# Mutations in a minibinder against a Streptomyces phage tail assembly protein

The starting design was a 63-residue minibinder with an N-terminal loop and three helices. Its target was a phage tail assembly protein from Streptomyces sp. AV19, possibly a single domain of it. All structures and binding effects here were computed rather than measured, and could be mistaken.

Target sequence: MSVAIVVSCTDLMDEAQREYGAVSLVTRTGAEVRLTNLLMLSPDRMKTARVLLGAVSKGAASELDEVMPQLRDLLLLVADRPEDLAAEMDEWPIGMYVRVINLWQDGTQVPEAPRSDS

Starting binder: SKLLRKLLGPKFAYLVFYFTGEDYVEKYGSRKEAMREFFYDYYDDDEEAEEAFEEMYEKYLNQ

In silico complex, binder last:
Amino acid sequence: MSVAIVVSCTDLMDEAQREYGAVSLVTRTGAEVRLTNLLMLSPDRMKTARVLLGAVSKGAASELDEVMPQLRDLLLLVADRPEDLAAEMDEWPIGMYVRVINLWQDGTQVPEAPRSDS
Amino acid sequence: SKLLRKLLGPKFAYLVFYFTGEDYVEKYGSRKEAMREFFYDYYDDDEEAEEAFEEMYEKYLNQ
């Protein structure tokens, strides 16, 4: 007689979030904002992430000002406290977005392509 | 912009390919060739594109 394996989905979710990594930012006002891995986004947020990544990759024409809102929205999308992050990002120059995005992608696992099994 | 894509580095380019590259895979039929073509479109300089592609392919896709 086999004993059924019982697992907690809460525990599995917590394990996945730790495994995929995250980056914590401490804002200038002392708030702690966690930037999480794209793989831990809900399906609806994943769809938004794909749109934002596509827009950044295509680049709006030649203007850096056109890309900053997209980088801002990407960071807000992965933040656990987006209101605190939005307040922190007020008046950030483009260089701050670049530095924080680089920290975020270095501090989370970059997903590997799924293996194709036949 | 092109400068911004360079400042974000090749890991960001790989991230974009992973999440948005389905059309490339359908078009080229191979994930490796799709990724190469995506990187050539992402960068304006072919030497830079090939260098970034080789680095990211060896690190994340060539398993």
């Amino acid at each position: 007689m086999s004993v059924a394996i019982v697992v907690s989905c809460t525990d599995l979710m917590d394990e996945a979030q730790r495994e995929y990594g995250a980056v914590s930012l401490v804002t200038r006002t002392g708030a702690e904002v966690r930037l999480t891995n794209l793989l831990m986004l809900s399906p609806d947020r994943m769809k938004t992430a794909r749109v934002l990544l596509g827009a950044v990759s295509k680049g709006a024409a030649s203007e850096l000002d056109e890309v900053m809102p997209q980088l801002r929205d990407l960071l807000l999308l992965v933040a656990d406290r987006p209101e605190d992050l939005a307040a922190e990002m007020d008046e950030w120059p483009i260089g701050m977005y670049v530095r924080v995005i680089n920290l975020w992608q270095d501090g989370t696992q970059v997903p590997e392509a799924p293996r194709s099994d036949s | 912009s092109k400068l911004l894509r360079k400042l974000l580095g090749p890991k960001f380019a790989y991230l974009v390919f992973y999440f948005t590259g389905e059309d490339y895979v359908e078009k080229y039929g191979s994930r490796k060739e799709a990724m190469r073509e995506f990187f050539y479109d992402y960068y304006d300089d072919d030497e830079e594109a090939e260098e970034a592609f080789e680095e990211m392919y060896e690190k994340y896709l060539n398993q």

The binder's opening loop and first helix made most of the contacts. Its Leu8, Phe12, Leu15, Val16 and Phe19 lay along a largely hydrophobic target surface that included Leu38, Met46, Leu53, Val98 and Ile101. The binder's C-terminal end met the target's tail, from Val110 to Arg115.

## Gln63Asn

The binder's last residue, Gln63, rested against target Glu112 and hydrogen-bonded through its backbone to Arg115. Gln63Asn was predicted to be indistinguishable from the running best, still the starting design, and was not kept. Asn63 made no steady contact, suggesting that these terminal interactions contributed little.

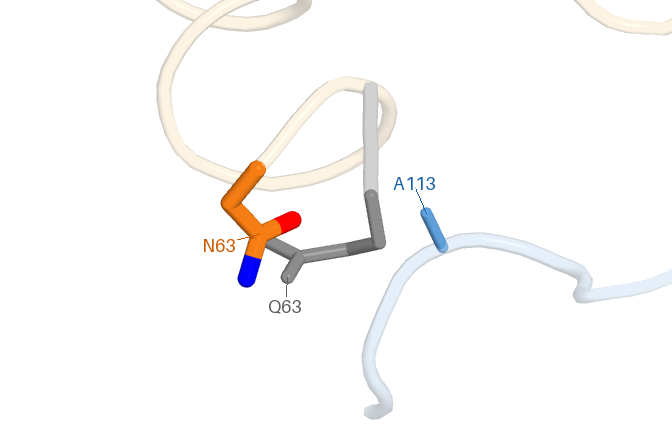
Gln63Asn near target Ala113, with the old binder laid onto the new pose, the old side chain gray, the new one orange and target residues blue. Dashes in these pictures mark polar contacts in a single prediction; only those that persist from model to model count as bonds in the text.

## Phe12Ala and Thr20Phe

Binder Phe12 packed against target Leu53, Val56, Ile101 and Gln105, while binder Thr20 touched Arg50. For predicted binding, the pair was detrimental. The mutant could not be placed on the target with confidence. Removing a ring from a hydrophobic patch may have left a gap, or the bulk added beside Arg50 may have crowded it; the effects could not be separated.

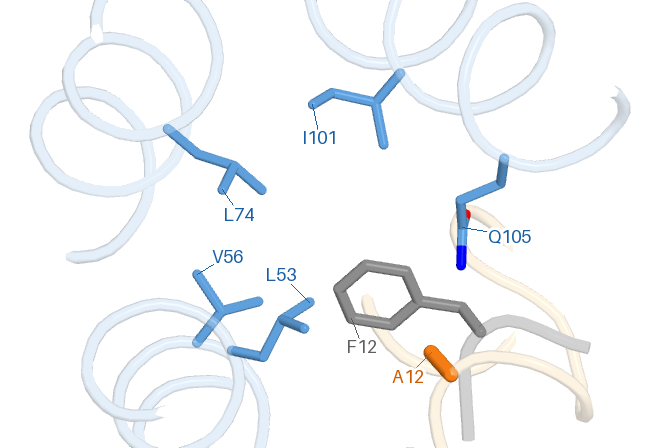
Phe12Ala with target Leu53, Val56, Leu74, Ile101 and Gln105.

## Tyr60Leu

Tyr60, in the binder's third helix, lay against target Val110. Modelled binding after Tyr60Leu was about the same, and tyrosine stayed. Leucine still reached Val110 and added Ala113, so this spot seemed to accept an aliphatic side chain as readily as a ring.

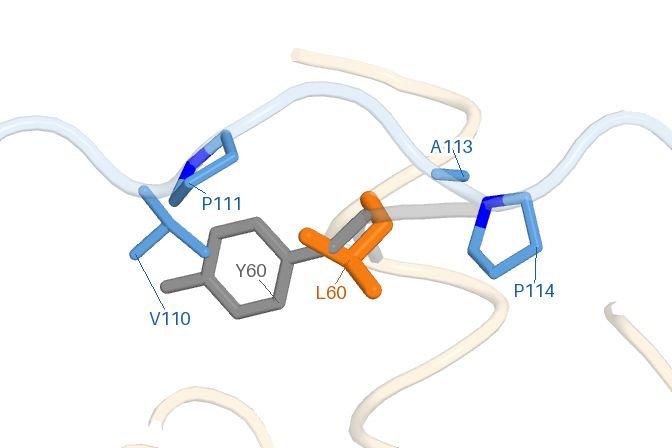
Tyr60Leu with target Val110, Pro111, Ala113 and Pro114.

## Phe19Glu

Binder Phe19 sat among target Leu38, Met46, Arg50, Leu53 and Pro111, with a backbone hydrogen bond to Arg50. Phe19Glu was predicted to leave the binder holding the target less tightly. No reliable pose emerged. Despite the nearby arginine, this pocket was mostly hydrophobic and probably a costly place to bury a carboxylate.

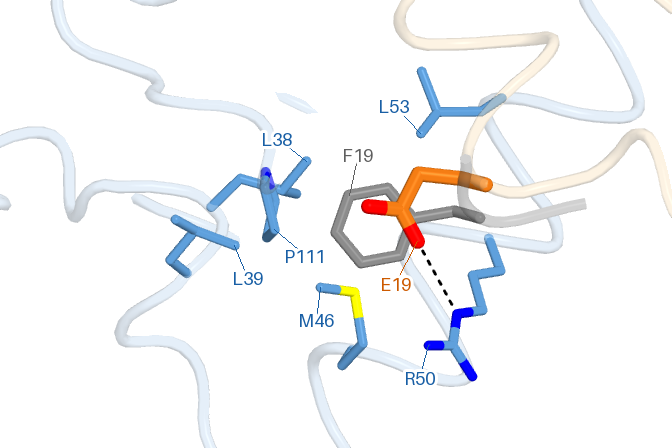
Phe19Glu with target Leu38, Met46, Arg50, Leu53 and Pro111.

## Leu7Asp and Phe19Tyr

Binder Leu7, in the opening loop, made a backbone hydrogen bond to target Asn102, and Phe19 filled the pocket by Leu38 and Met46. With the running best as the baseline, the pair greatly raised predicted affinity, and both mutations were carried forward.

Asp7 only grazed Val98, while Tyr19 kept most of the old ring's packing. In the loop, binder Lys2 gained a salt bridge with target Glu63, and binder Leu3 a backbone-to-backbone hydrogen bond with Leu64. A better-seated loop may explain the gain, but neither mutation could be credited alone.

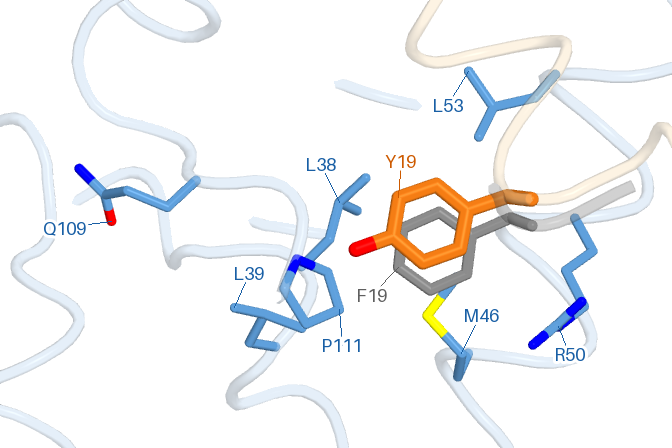
Phe19Tyr with target Leu38, Met46, Arg50, Leu53 and Gln109.

## Arg5Leu and Lys11Ser

Binder Arg5 hydrogen-bonded to the target backbone at Val56, Ser57 and Ala61, and binder Lys11 did likewise at Gln105 and Asp106. With Arg5Leu and Lys11Ser in place, predicted binding fell. Leu5 packed on Val56 and Ala60 and kept a main-chain bond to Ser62, while Ser11 scarcely reached Gln105. Neither replaced the long donor side chains, and either loss could have been responsible.

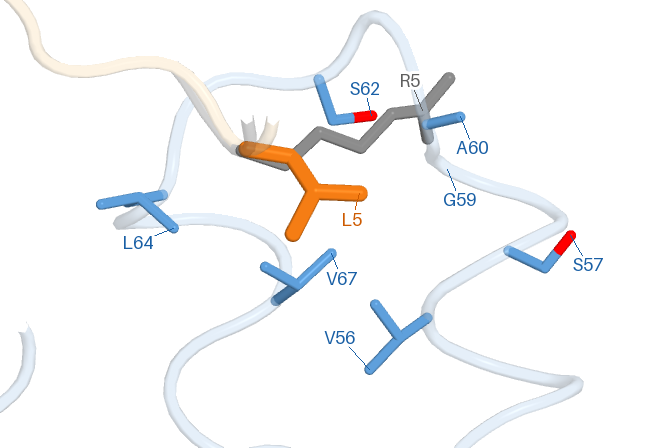
Arg5Leu with target Val56, Ser57, Ala60 and Ser62.

## Leu8Ile

Binder Leu8 nestled among target Leu64, Leu71, Val98 and Ile101, its backbone bonded to Gln105. Leu8Ile was flagged as a predicted looser binder than the running best. Isoleucine kept Leu64 and Ile101 but lost the rest, and new backbone bonds from binder Asp7 and Gly9 to Asn102 did not compensate. Branching nearer the backbone probably suited this pocket less well.

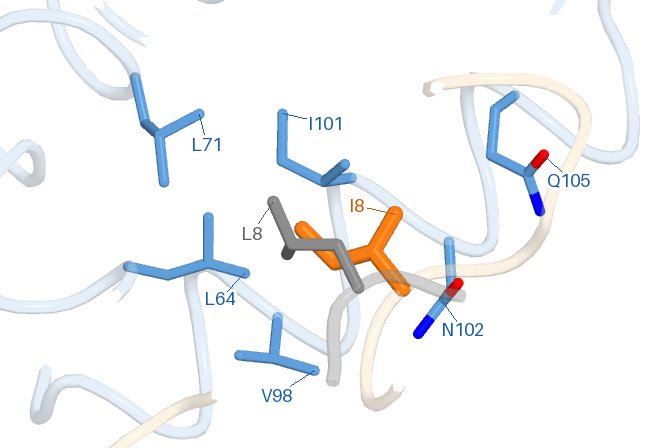
Leu8Ile with target Leu64, Leu71, Val98, Ile101 and Gln105.

## Leu4Ser

Binder Leu4 leaned on target Ser62 and Glu63. As far as computed binding went, Leu4Ser was roughly neutral, and it was not adopted. Serine still touched Ser62. Against these polar neighbours, leucine's hydrophobic bulk apparently offered little.

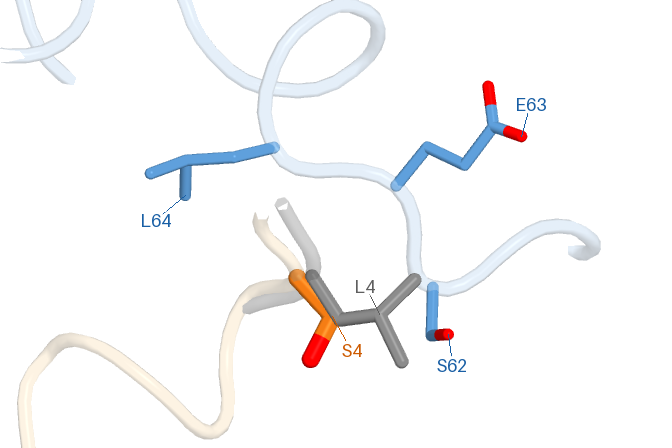
Leu4Ser with target Ser62, Glu63 and Leu64.

## Tyr19Gly

Binder Tyr19 packed against target Leu38, Met46, Arg50 and Leu53. Predicted binding after Tyr19Gly was much weaker. Glycine merely brushed Arg50, Leu53 and Gly54. Emptying the pocket was the likely cause, perhaps compounded by glycine's tendency to loosen a helix.

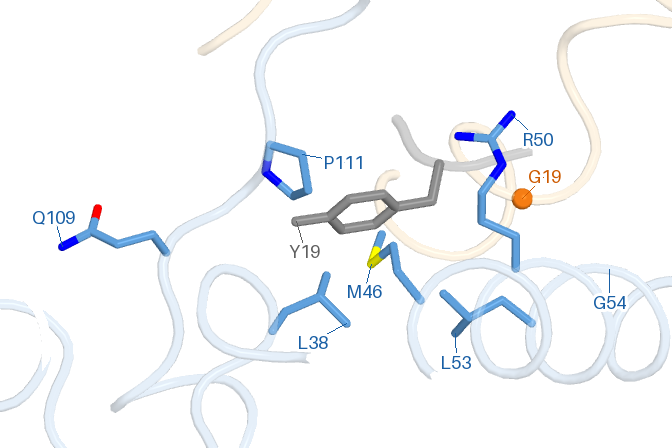
Tyr19Gly with target Leu38, Met46, Arg50, Leu53 and Gly54.

## Leu3Glu and Glu22Lys

Binder Leu3 packed on target Leu64 and paired with its backbone, whereas binder Glu22 only just reached Arg50. In the model, the two mutations left the binder gripping the target far less tightly. Neither new residue held a steady contact, the pose shifted, and the salt bridge from binder Lys2 to Glu63 disappeared. Losing the loop's hydrophobic anchor was a plausible cause, though a lysine near Arg50 could also have hurt.

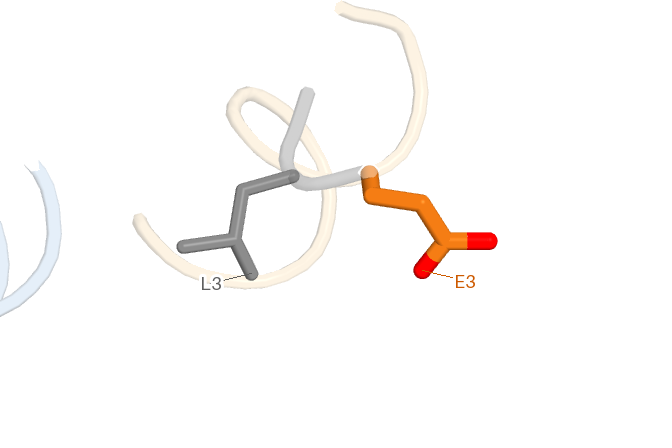
Leu3Glu, with the old binder laid onto the new pose and no target residue close enough to draw.

## Val16Ile

Val16, in the binder's first helix, touched only target Leu53 at this stage. Relative to the running best, Val16Ile raised predicted affinity and was carried forward. Isoleucine kept Leu53 and extended to Val56 and Ser57. Its extra carbon probably filled spare room along this target helix.

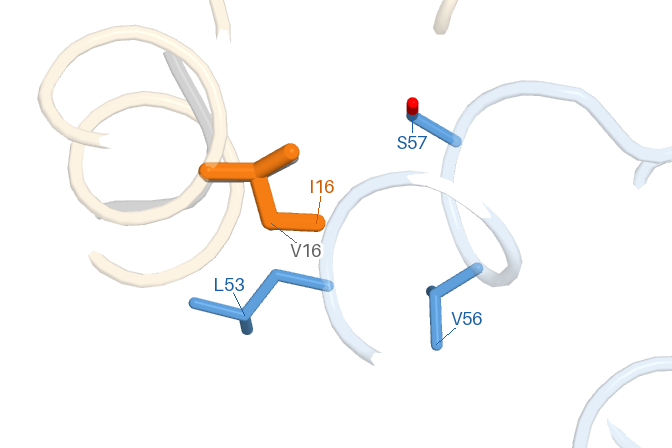
Val16Ile with target Leu53, Val56 and Ser57.

## Leu3Ser

Binder Leu3 now packed on target Ile94 as well as Leu64, whose backbone it still bonded. With Leu3Ser in place, modelled binding fell sharply. Serine made no lasting contact, and binder Leu4 moved from Ser62 and Glu63 to Val67 and Ile94, much as in the Leu3Glu mutant. This single mutation suggested that the leucine side chain held the loop in register.

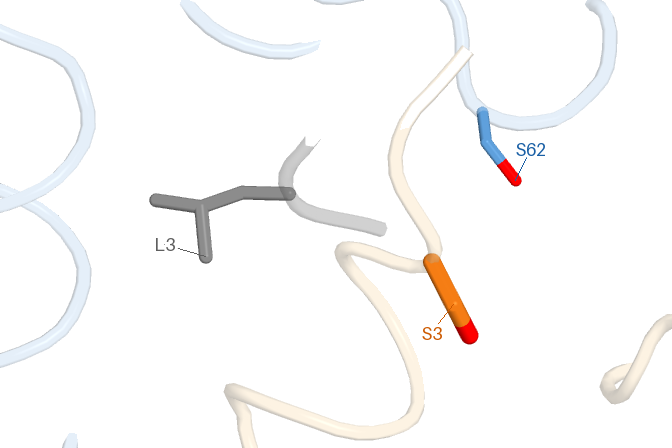
Leu3Ser near target Ser62, with the old binder laid onto the new pose.

## Tyr19Met

Beyond its usual pocket, binder Tyr19 by now touched target Gln109 and Val110 and hydrogen-bonded to the Gln109 backbone. Tyr19Met was predicted to bind more loosely than the running best. Methionine retained Leu38, Met46, Arg50 and Leu53 but lost Gln109 and Val110. Hydrophobic filling apparently did only part of the job, with tyrosine's ring and hydroxyl also securing the target's tail.

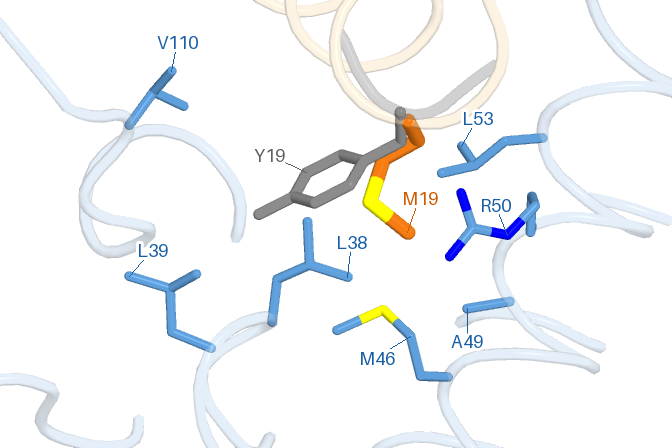
Tyr19Met with target Leu38, Met46, Arg50, Leu53 and Val110.

## Leu8Val and Lys11Arg

Binder Leu8 occupied its pocket by target Leu64, Leu71, Val98 and Ile101, while Lys11 packed on Gln105 and bonded to its backbone. For computed binding, the pair was strongly detrimental. Val8 lost Leu64 and Leu71, and binder Leu3 also let go of Leu64. Arg11 traded the backbone bond for a salt bridge with Asp106. Valine's short, branched shape was a likely cause, given the Leu8Ile result, but arginine's share remained unknown.

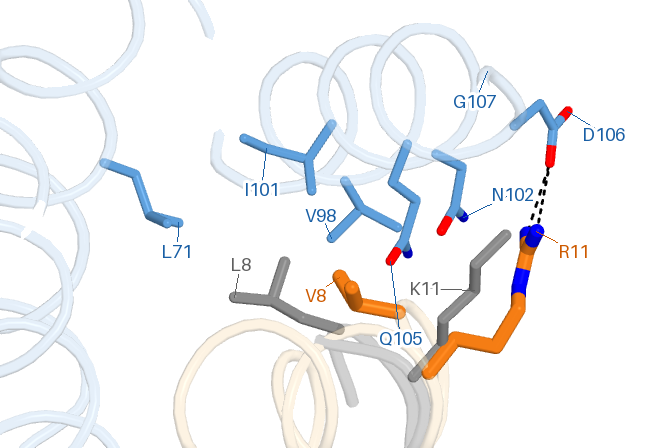
Leu8Val and Lys11Arg with target Leu71, Val98, Ile101, Gln105 and Asp106.

## Leu61Tyr

Leu61, in the binder's third helix, no longer had a steady target contact. Predicted binding after Leu61Tyr was stronger, and the mutant became the running best. Tyr61 packed on target Pro114, while binder Tyr18 gained packing and a backbone hydrogen bond with Arg115. Aromatic rings pack well against proline, and this pairing may have steadied the target's tail.

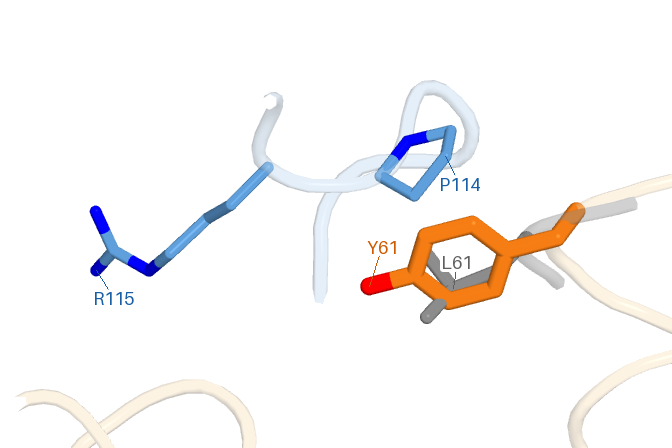
Leu61Tyr with target Pro114 and Arg115.

## Leu8Ile alongside Ile16 and Tyr61

Binder Leu8 still touched target Leu64, Leu71, Val98 and Ile101, with its backbone bond to Gln105. In this background, Leu8Ile was predicted to leave the binder attached much less tightly. Isoleucine again lost Leu71 and the Gln105 bond, and binder Ile16 lost Val56. Every replacement tried at position 8 had missed Leu71, suggesting that leucine's reach mattered.

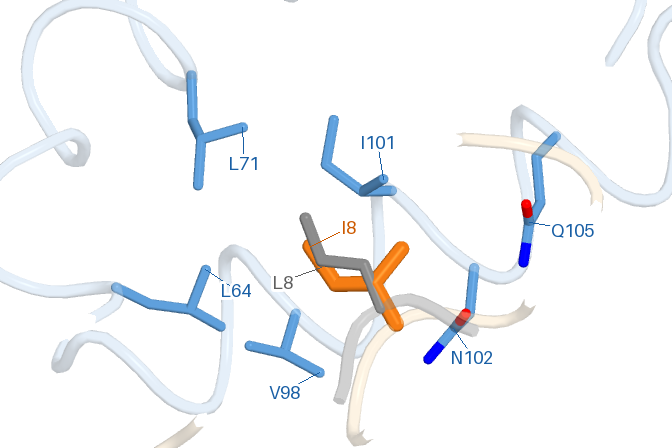
Leu8Ile with target Leu64, Leu71, Val98, Ile101 and Gln105.

## Lys11Leu and Tyr42Gln

Binder Lys11 hydrogen-bonded to the backbone of target Gln105, and Tyr42, in the binder's second helix, rested on Ser57. Against the running best, the pair greatly lowered predicted affinity. The mutant had no dependable pose. Leucine could not supply lysine's hydrogen bond and glutamine lacked tyrosine's flat packing face, so either might have contributed.

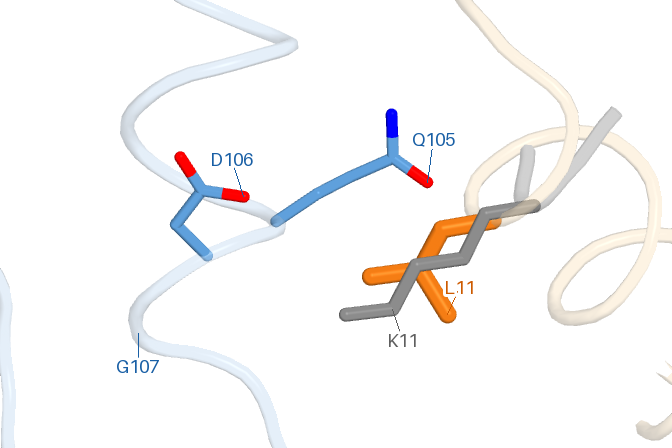
Lys11Leu with target Gln105, Asp106 and Gly107.

## Lys11Gly

This mutation changed only binder Lys11, the hydrogen-bond donor to the backbone of target Gln105. With Lys11Gly in place, predicted binding fell. Glycine hardly met Gln105, and binder Tyr18 lost Arg115; a new salt bridge from binder Glu22 to Arg50 did not make up the difference. The lost hydrogen bond probably mattered, although glycine may also have destabilized the helix.

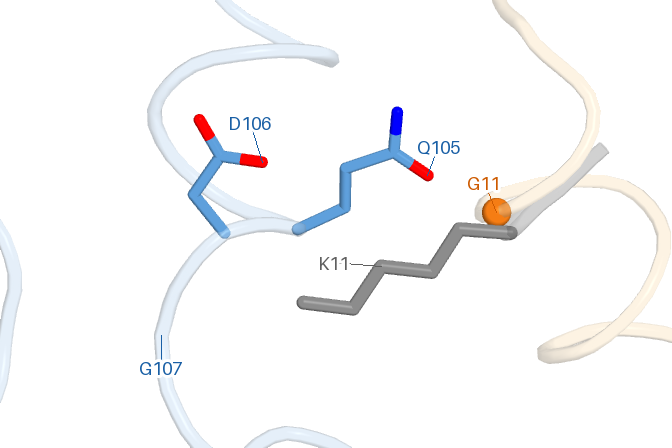
Lys11Gly with target Gln105, Asp106 and Gly107.

## The final design

The best design overall carried Leu7Asp, Val16Ile, Phe19Tyr and Leu61Tyr. It was predicted to bind far better than the start, with a confidently modelled interface.

Final binder: SKLLRKDLGPKFAYLIFYYTGEDYVEKYGSRKEAMREFFYDYYDDDEEAEEAFEEMYEKYYNQ

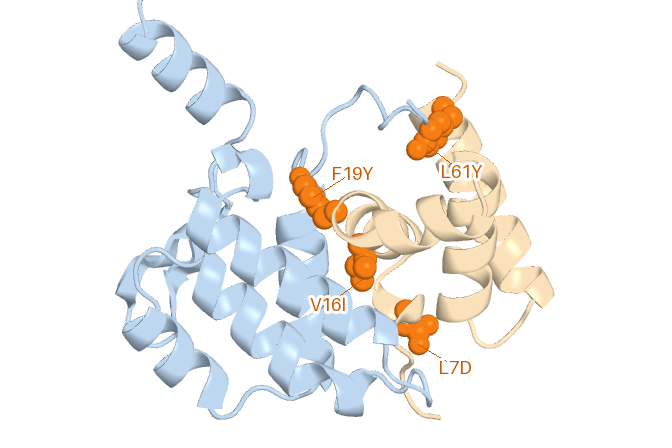
The final complex, with the target pale blue, the binder pale orange and the side chains that differ from the start as orange spheres.

## What the target wants from a binder

The predictions favored closely fitted hydrophobic side chains along the binder's opening loop and first helix. They preferred leucine at position 3, against target Leu64 and Ile94, and at position 8, reaching Leu71. Isoleucine outdid valine at 16, beside Leu53 and Val56. At 19, tyrosine both filled the Leu38 and Met46 pocket and bonded to Gln109, and another tyrosine at 61 engaged Pro114.

Around that core, the models favored keeping Lys11 as a donor to the target's Gln105 backbone. Binder Arg5, Phe12 and Tyr42 also looked worth keeping, though each was changed only in a pair. Positions 4, 60 and 63 tolerated the substitutions tried. The predictions argued against polar residues at binder position 3, beta-branched residues at 8, glycine at 11, and glutamate, glycine or methionine at 19.